# Binding a Strand Edge on HypA

An exposed β-strand offers backbone hydrogen bonds to a partner, but water already satisfies those groups. A binder must replace that water while also accommodating the side chains nearby. On the target here, the hydrogenase maturation factor HypA from Chloroflexota (possibly a single domain of it), those side chains are a mixture of nonpolar, acidic and basic groups.

Target sequence: MHELSIVESLLALVLEHADKAEAEKVVGVNLVVGELSGVVDEAVEFYWDFLTRETIAKDSRIIFRHVSARLKCRKCGEVFLSSENGYICPKCSEQQVDIIAGRELFIESLEVE

Starting minibinder, 72 residues: KMLILFAPMGSYSKDEKEFIKERMVEFLNEVKPEQSEEDKKLFEEAIAEVKAAFDADDDDDNFSFSLAIKLN

Predicted complex (target, then binder):
Amino acid sequence: MHELSIVESLLALVLEHADKAEAEKVVGVNLVVGELSGVVDEAVEFYWDFLTRETIAKDSRIIFRHVSARLKCRKCGEVFLSSENGYICPKCSEQQVDIIAGRELFIESLEVE
Amino acid sequence: KMLILFAPMGSYSKDEKEFIKERMVEFLNEVKPEQSEEDKKLFEEAIAEVKAAFDADDDDDNFSFSLAIKLN
Repeated sequence: MHELSIVESLLALVLEHADKAEAEKVVGVNLVVGELSGVVDEAVEFYWDFLTRETIAKDSRIIFRHVSARLKCRKCGEVFLSSENGYICPKCSEQQVDIIAGRELFIESLEVE
Repeated sequence: KMLILFAPMGSYSKDEKEFIKERMVEFLNEVKPEQSEEDKKLFEEAIAEVKAAFDADDDDDNFSFSLAIKLN
């Protein structure tokens, strides 16, 4: 399962850094999730609750920070949301655009005690 | 109480990293305590460190860092 493997990797990273900080408990995790990542919050929460039960991250919460897909026109540099005009620049109608946000999937921060 | 910041893991373009930097700075400003000048200064220093770390990363596909901020 794609989300299970992702959550296993996220937990490993959390525990590694919590241990380096000599923390006794993980309270919360701020997870950045781009619109284009394909990751579903509820699946992450399900696997998180299951995988953390015997770790210092037990009962921790995930705070999801969602990022909308943003595009940049290669011709004029205009930045726009994909919801505004699809993948076509609303200023100059150029179709060659770059994705500059929305593919993120990473832990931004964790709160420990 | 401690807040640990992470650099993104993965292959992001320069434009994507710029946006990530901007959001991370925004996040730190949102959570920055207002009741303690000492803690407020620590967050301002952390923001400067985040900006410096991202600005130093030209094109490293494996860029990462972590930064711990102790809260009182």

All structures and all effects of substitutions described here are computed predictions, not measurements.

The binder's first strand pairs with the target, its Met2, Ile4 and Phe6 forming backbone hydrogen bonds with target Val112, Leu110 and Glu108. A loop then brings binder Pro8, Met9 and Tyr12 against the surface, and a helix presents binder Asp15, Glu16, Phe19, Ile20, Arg23 and Phe27. Every substitution below is in the binder. Each design is made from and compared with the working design, the best so far, which is initially the starting sequence.

## 1. Tyr12→Arg and Glu16→Arg

For Tyr12→Arg with Glu16→Arg, the model expects binding to fall sharply. Binder Tyr12 normally rests on target Glu104 and hydrogen-bonds to the backbone of target Leu105, while binder Glu16 touches target Ile100 and forms a salt bridge with target Arg103. The variant cannot be placed reliably. Losing the tyrosine and bringing positive charge toward an arginine are both plausible causes.

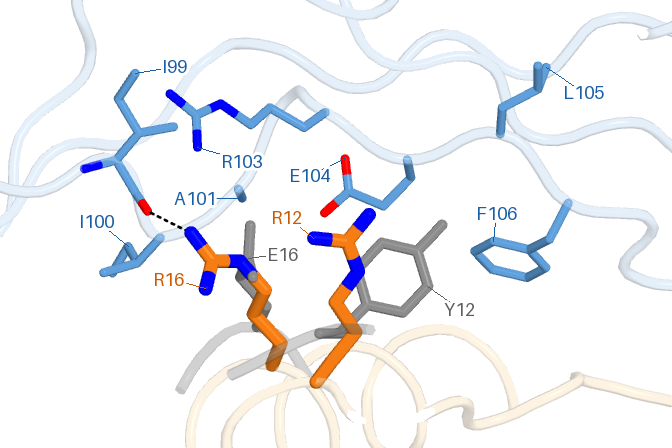
Glu16→Arg and Tyr12→Arg near target Ile100, Arg103, Glu104 and Leu105, with old side chains gray, new ones orange and target residues blue. These views use one predicted model apiece and draw its polar contacts as dashes; the text counts only contacts that most of the models share.

## 2. Met24→Gln and Ser66→Val

Met24→Gln and Ser66→Val are predicted to render the binder stickier toward the target. Helix position 24 only grazes target Glu108 with either side chain. On the binder's second strand, Ser66 scarcely reaches target His17, whereas valine settles against it. This added packing is the likelier explanation, although neither substitution is tested alone. Both enter the working design.

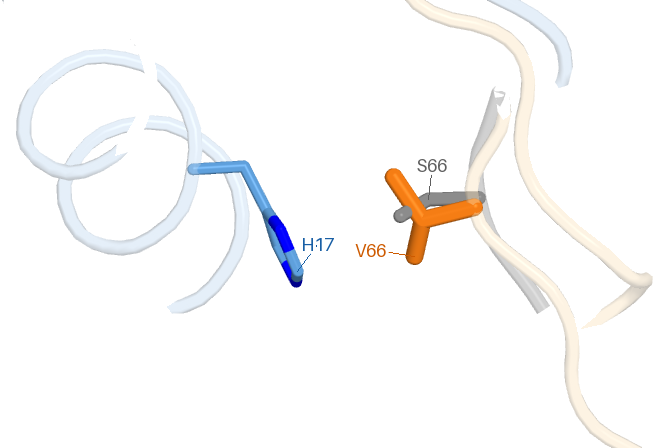
Ser66→Val beside target His17.

## 3. Met9→Gln

For the Met9→Gln variant, predicted binding improves. Methionine in this loop contacts target Leu13. Glutamine keeps that contact, adds target Phe106 and hydrogen-bonds to the backbone of target Ile107; binder Leu5 also comes to rest on target Glu108. Glutamine has similar reach to methionine, but its amide can satisfy a backbone polar group, which probably accounts for the gain. Gln9 is carried forward.

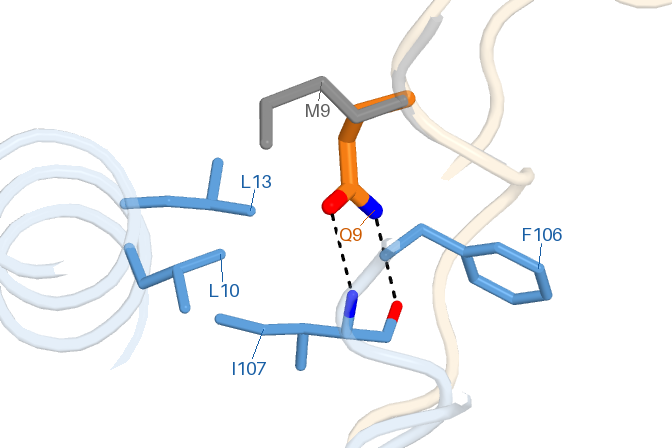
Met9→Gln among target Leu10, Leu13, Phe106 and Ile107.

## 4. Pro8→Phe and Phe19→Leu

With Pro8→Phe and Phe19→Leu, the model expects a steep fall in binding. Either residue at loop position 8 meets target Phe106. On the helix, Phe19 spans target Val67, Arg70 and Ala101, while leucine contacts target Ile100 instead. The cost may come from losing the broad ring, the rigidity of proline, or both. Neither substitution is kept.

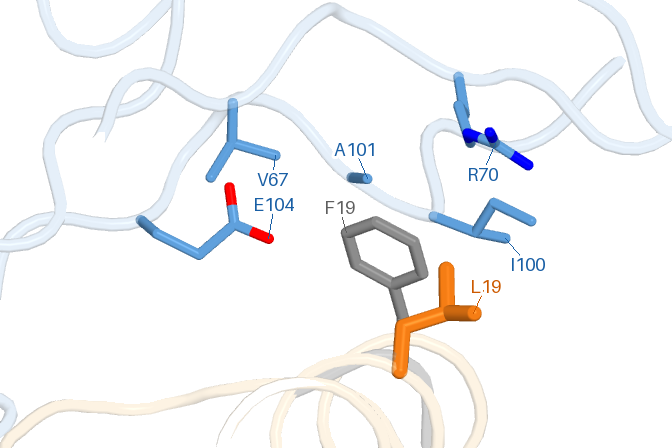
Phe19→Leu near target Val67, Arg70, Ile100 and Ala101.

## 5. Leu5→Ser and Gln9→Leu

Leu5→Ser and Gln9→Leu leave the modelled binder far less sticky. Serine retains only a glancing contact with target Glu108 and Ser109. Leucine at position 9 still meets target Leu13, but gives up target Phe106 and cannot supply the side-chain hydrogen bond to target Ile107. This fits a role for the amide, though serine may share the blame. The working design stands.

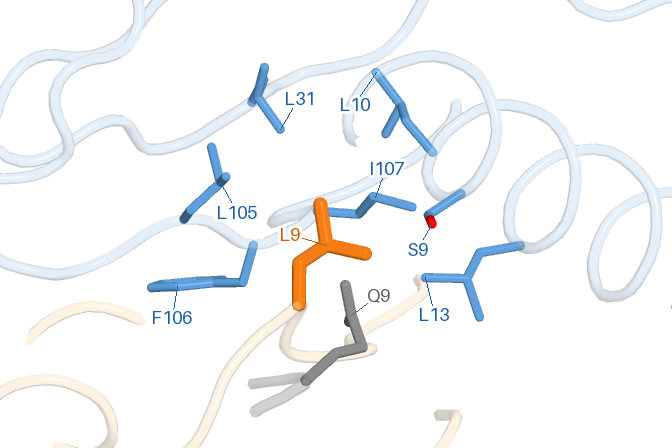
Gln9→Leu near target Leu13, Phe106 and Ile107.

## 6. Phe6→His and Ile20→Lys

For the variant with Phe6→His and Ile20→Lys, computed binding deteriorates severely, and no dependable arrangement of the complex emerges. Binder Phe6 ordinarily sits among target Leu13, His17, Ile107, Ser109 and Leu110, and binder Ile20 covers target Glu104 and Phe106. Both replacements are more polar and presumably more costly to remove from water. The pair is discarded.

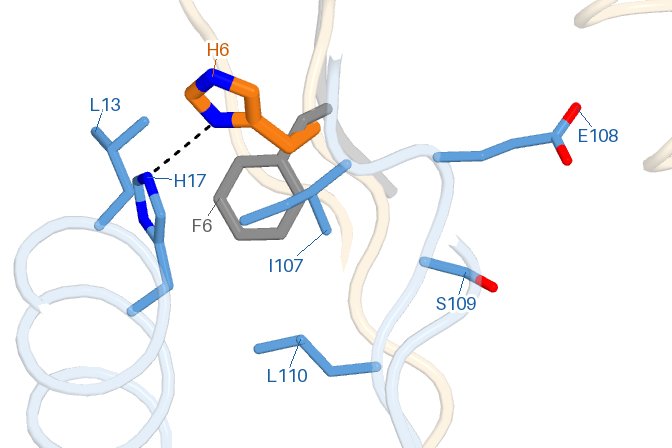
Phe6→His among target Leu13, His17, Ile107 and Leu110.

## 7. Pro8→Gly and Tyr12→Asp

For Pro8→Gly with Tyr12→Asp, binding is expected to drop greatly. Neither new loop residue holds a lasting contact, so their predecessors' interactions with target Phe106, Glu104 and Leu105 disappear. Binder Gln9 also loses its hydrogen bond and its contact with target Leu13, which binder Phe63 now touches. Glycine may loosen the loop, and aspartate may be repelled by target Glu104. Neither is retained.

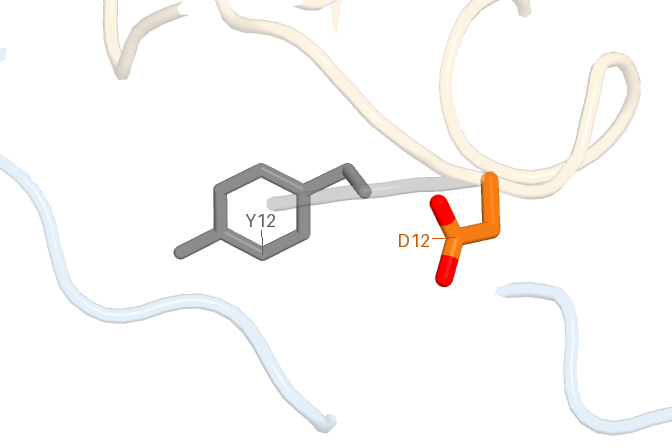
Tyr12→Asp, with the old binder overlaid on the new pose and no target residue near enough to draw.

## 8. Gln9→Trp

Gln9→Trp renders the binder much less sticky in the prediction. Tryptophan reaches target Leu10 and Leu13 but abandons target Phe106 and the hydrogen bond to target Ile107. Because this substitution is made alone, it suggests that a well-placed amide is worth more here than a large nonpolar surface. Glutamine stays.

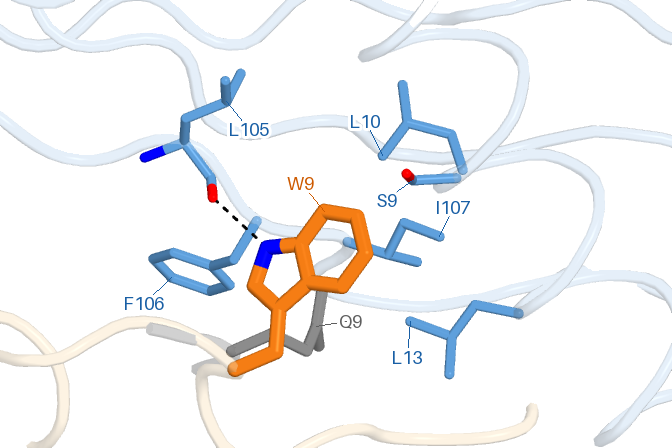
Gln9→Trp near target Leu10, Leu13, Phe106 and Ile107.

## 9. Leu5→Asn

For the Leu5→Asn variant, predicted binding deteriorates. Leucine lies against target Glu108, whereas asparagine merely brushes that residue and target Ser109. The lost contact need not be the cause: asparagine is a poor strand former and may unsettle the segment that pairs with the target. The working design is unchanged.

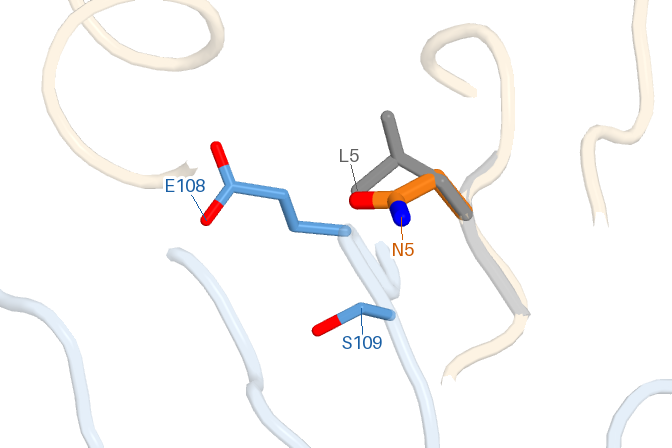
Leu5→Asn beside target Glu108 and Ser109.

## 10. Met2→Val and Gln9→Met

With Met2→Val and Gln9→Met, the model expects binding to fall. Valine preserves the backbone hydrogen bond to target Val112 and adds packing against it. Restoring methionine, however, removes the contacts gained in design 3, including the hydrogen bond to target Ile107. That reversal could explain the decline by itself, leaving valine's effect uncertain. Both are set aside.

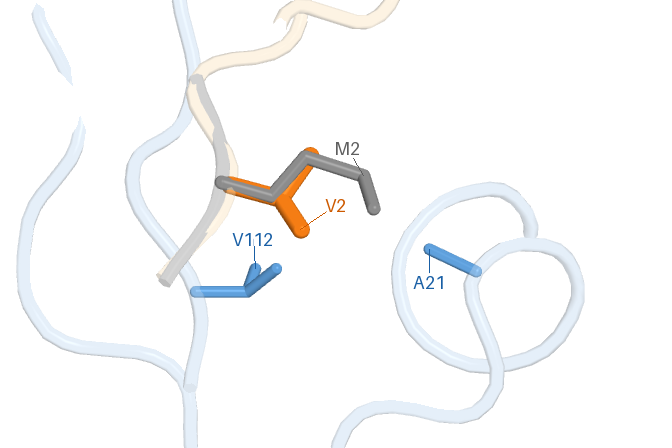
Met2→Val near target Ala21 and Val112.

## 11. Tyr12→Asp and Arg23→Ala

Tyr12→Asp and Arg23→Ala are predicted to make the binder far less sticky, and its position on the target becomes uncertain. The changes remove the tyrosine that engages target Glu104 and Leu105, along with an arginine that lies on target Val67. Any relief of repulsion between binder Arg23 and target Arg65 is apparently outweighed. The pair is rejected.

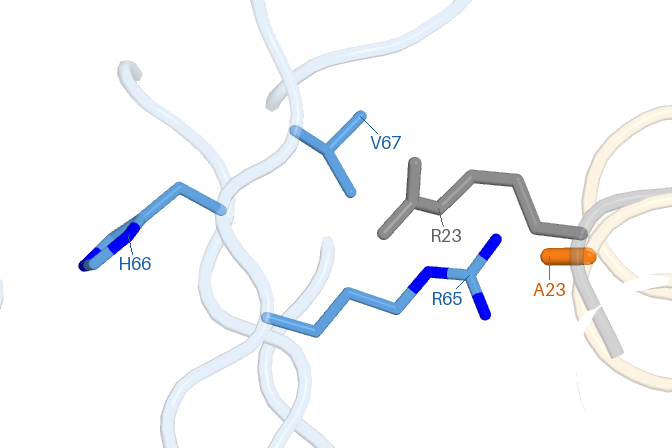
Arg23→Ala near target Arg65, His66 and Val67.

## 12. Phe27→Ile

For the Phe27→Ile variant, modelled binding deteriorates sharply. The ring covers target Asn30, Arg65, Glu108 and Ser109, of which isoleucine keeps only Glu108. New contacts appear elsewhere, but binder Phe6 loses its backbone hydrogen bond to target Glu108. A flat aromatic group on the helix thus seems to help seat the strand as well. Isoleucine is not adopted.

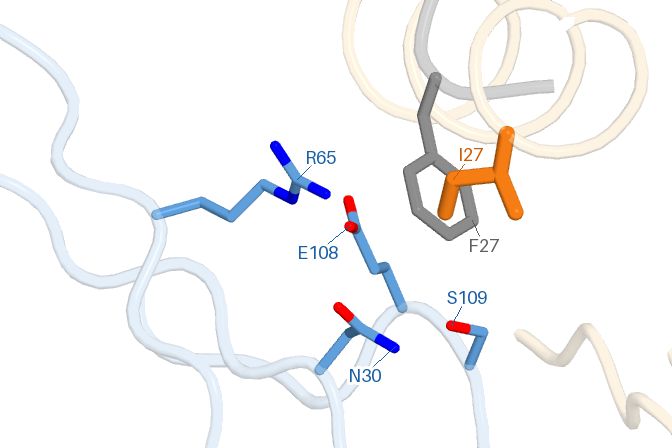
Phe27→Ile among target Asn30, Arg65, Glu108 and Ser109.

## 13. Leu5→His and Glu30→Asp

For Leu5→His with Glu30→Asp, the model expects binding to hold roughly steady. Histidine maintains the contact with target Glu108. On the helix, the shorter aspartate loses glutamate's salt bridge to target Arg65. Unless the changes offset each other, that bridge contributes little, as is common for ion pairs in contact with water. The working design remains as it was.

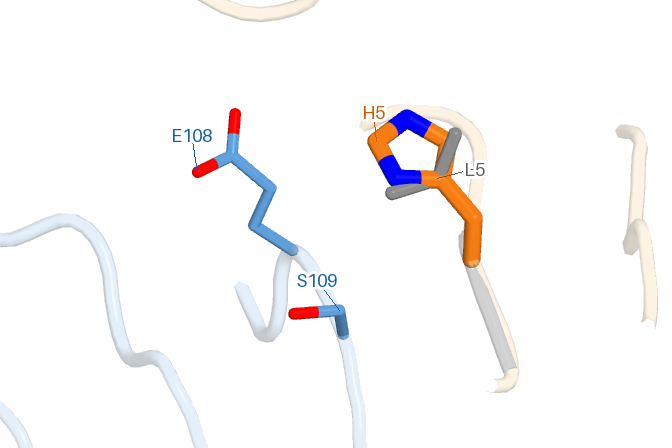
Leu5→His beside target Glu108 and Ser109.

## 14. Tyr12→His and Glu16→Phe

Tyr12→His and Glu16→Phe render the modelled binder much less sticky. Histidine makes no persistent contact, and phenylalanine exchanges target Ile100 and Arg103 for target Glu104 and Phe106. Binder Glu22 gains a salt bridge with target Arg70, but binder Gln9 loses its hydrogen bond. The new interactions seem unable to compensate for a disturbed loop, and neither substitution is kept.

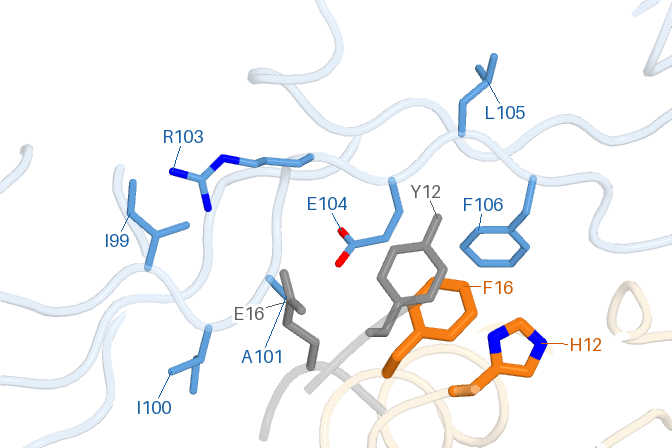
Glu16→Phe and Tyr12→His near target Ile100, Arg103, Glu104 and Phe106.

## 15. Ile4→Val and Glu16→Ser

For the variant with Ile4→Val and Glu16→Ser, predicted binding deteriorates greatly. Valine retains both the backbone hydrogen bond and the packing with target Leu110, whereas serine no longer engages target Ile100 or Arg103. Other contacts rearrange, and binder Phe6 loses its backbone bond to target Glu108. Shortening residue 16 is the more obvious suspect, but the effects cannot be separated. Both changes are dropped.

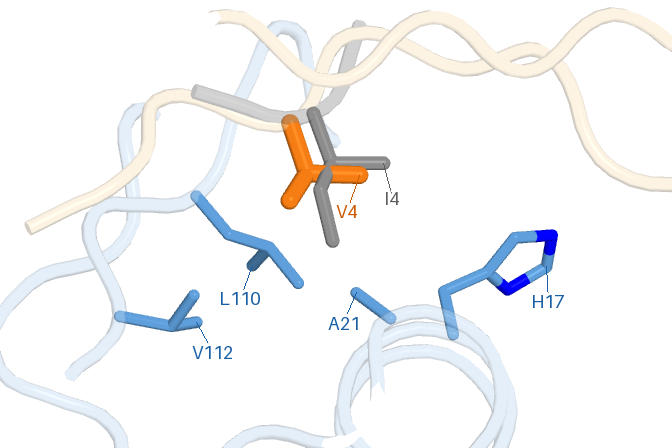
Ile4→Val near target His17, Ala21, Leu110 and Val112.

## 16. Leu5→Val and Phe27→Tyr

With Leu5→Val and Phe27→Tyr, the model expects binding to rise. Tyrosine preserves the ring's contacts and adds hydrogen bonds to target Asn30 and Ser109, a good chemical match for this polar patch. Binder Leu3 also gains contact with target Glu111. Valine only skims target Glu108 and Ser109, as serine and asparagine do, but unlike them it strongly favors strands. Either substitution may contribute, and both join the working design.

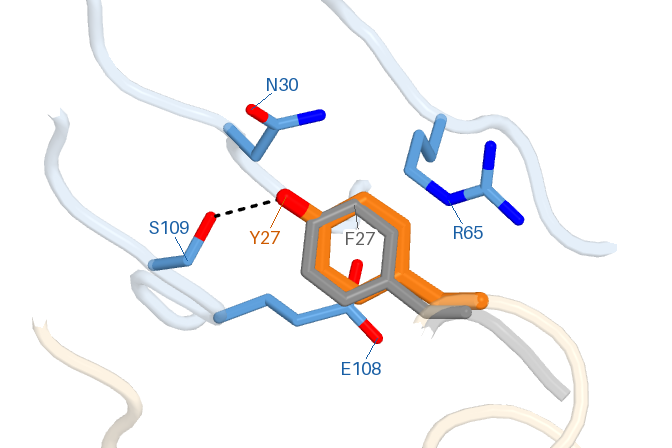
Phe27→Tyr among target Asn30, Arg65, Glu108 and Ser109.

## 17. Arg23→Gln and Ile69→Leu

Arg23→Gln and Ile69→Leu are predicted to leave the binder about as sticky as before. Arginine contacts target Val67 and hydrogen-bonds to the backbone of target His66, but lies near the positive target Arg65. Glutamine sheds both the attractions and the repulsion, which may roughly cancel. Binder position 69 makes no consistent target contact in either form. Neither change is carried forward.

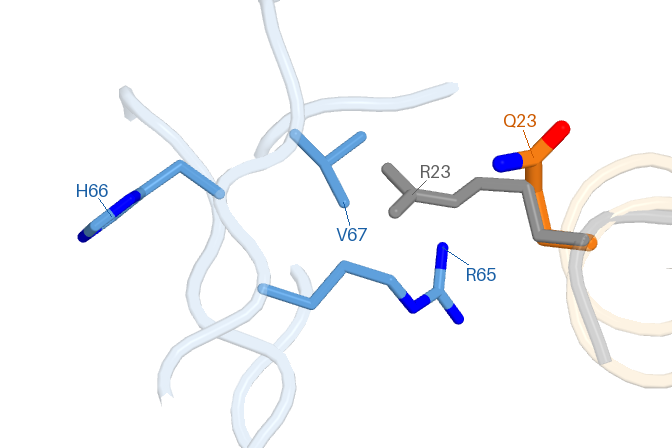
Arg23→Gln near target Arg65, His66 and Val67.

## 18. Arg23→Ile

For the Arg23→Ile variant, computed binding deteriorates. Isoleucine keeps the contact with target Val67 and loses the hydrogen bond to target His66. Glutamine also loses that bond without apparent cost, so contacts alone do not explain the result. A β-branched side chain may simply suit this helix less well. Arginine stays.

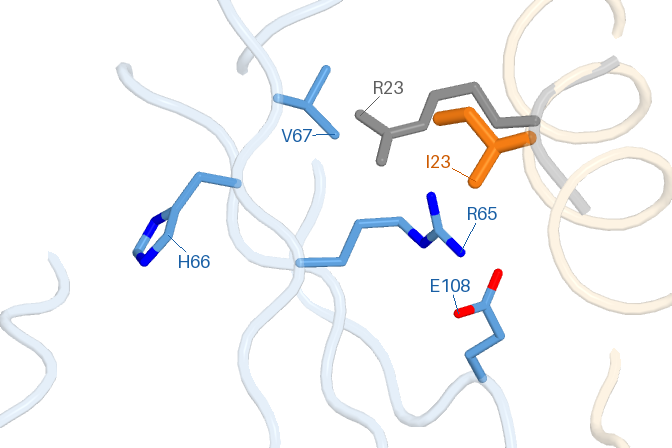
Arg23→Ile near target Arg65, His66, Val67 and Glu108.

## The resulting binder

The best design overall is design 16, which carries Leu5→Val, Met9→Gln, Met24→Gln, Phe27→Tyr and Ser66→Val. It is predicted to bind far better than the starting sequence, and its interface is modelled with confidence.

Final sequence: KMLIVFAPQGSYSKDEKEFIKERQVEYLNEVKPEQSEEDKKLFEEAIAEVKAAFDADDDDDNFSFVLAIKLN

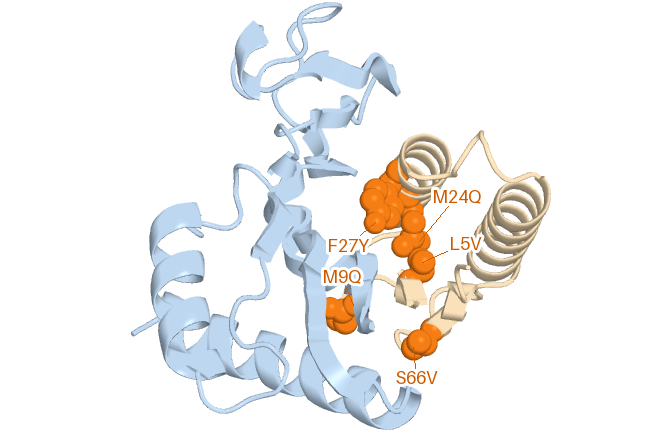
The whole final complex, with the target pale blue, the binder pale orange and side chains that differ from the start as orange spheres.

## What this target wants from a binder

The predictions favor a strand that pairs with the target's edge through binder positions 2, 4 and 6, with phenylalanine at 6 filling a largely nonpolar patch. Binder position 5 accepts leucine and, in paired substitutions, valine or histidine, but asparagine is disfavored. Valine at binder position 66 provides contact with target His17.

They also favor side chains that combine packing with hydrogen bonding. The clearest cases are glutamine at binder position 9, directed at the backbone of target Ile107, and an aromatic ring at binder position 27, where tyrosine can bond to target Asn30 and Ser109. Binder Pro8, Tyr12, Glu16, Phe19 and Ile20 appear worth preserving, although, as with Phe6, the evidence comes only from paired substitutions.

The predictions argue against hydrophobic replacements for binder Gln9, isoleucine at helix positions 23 and 27, and, less certainly, polar groups at the packed positions 6 and 20.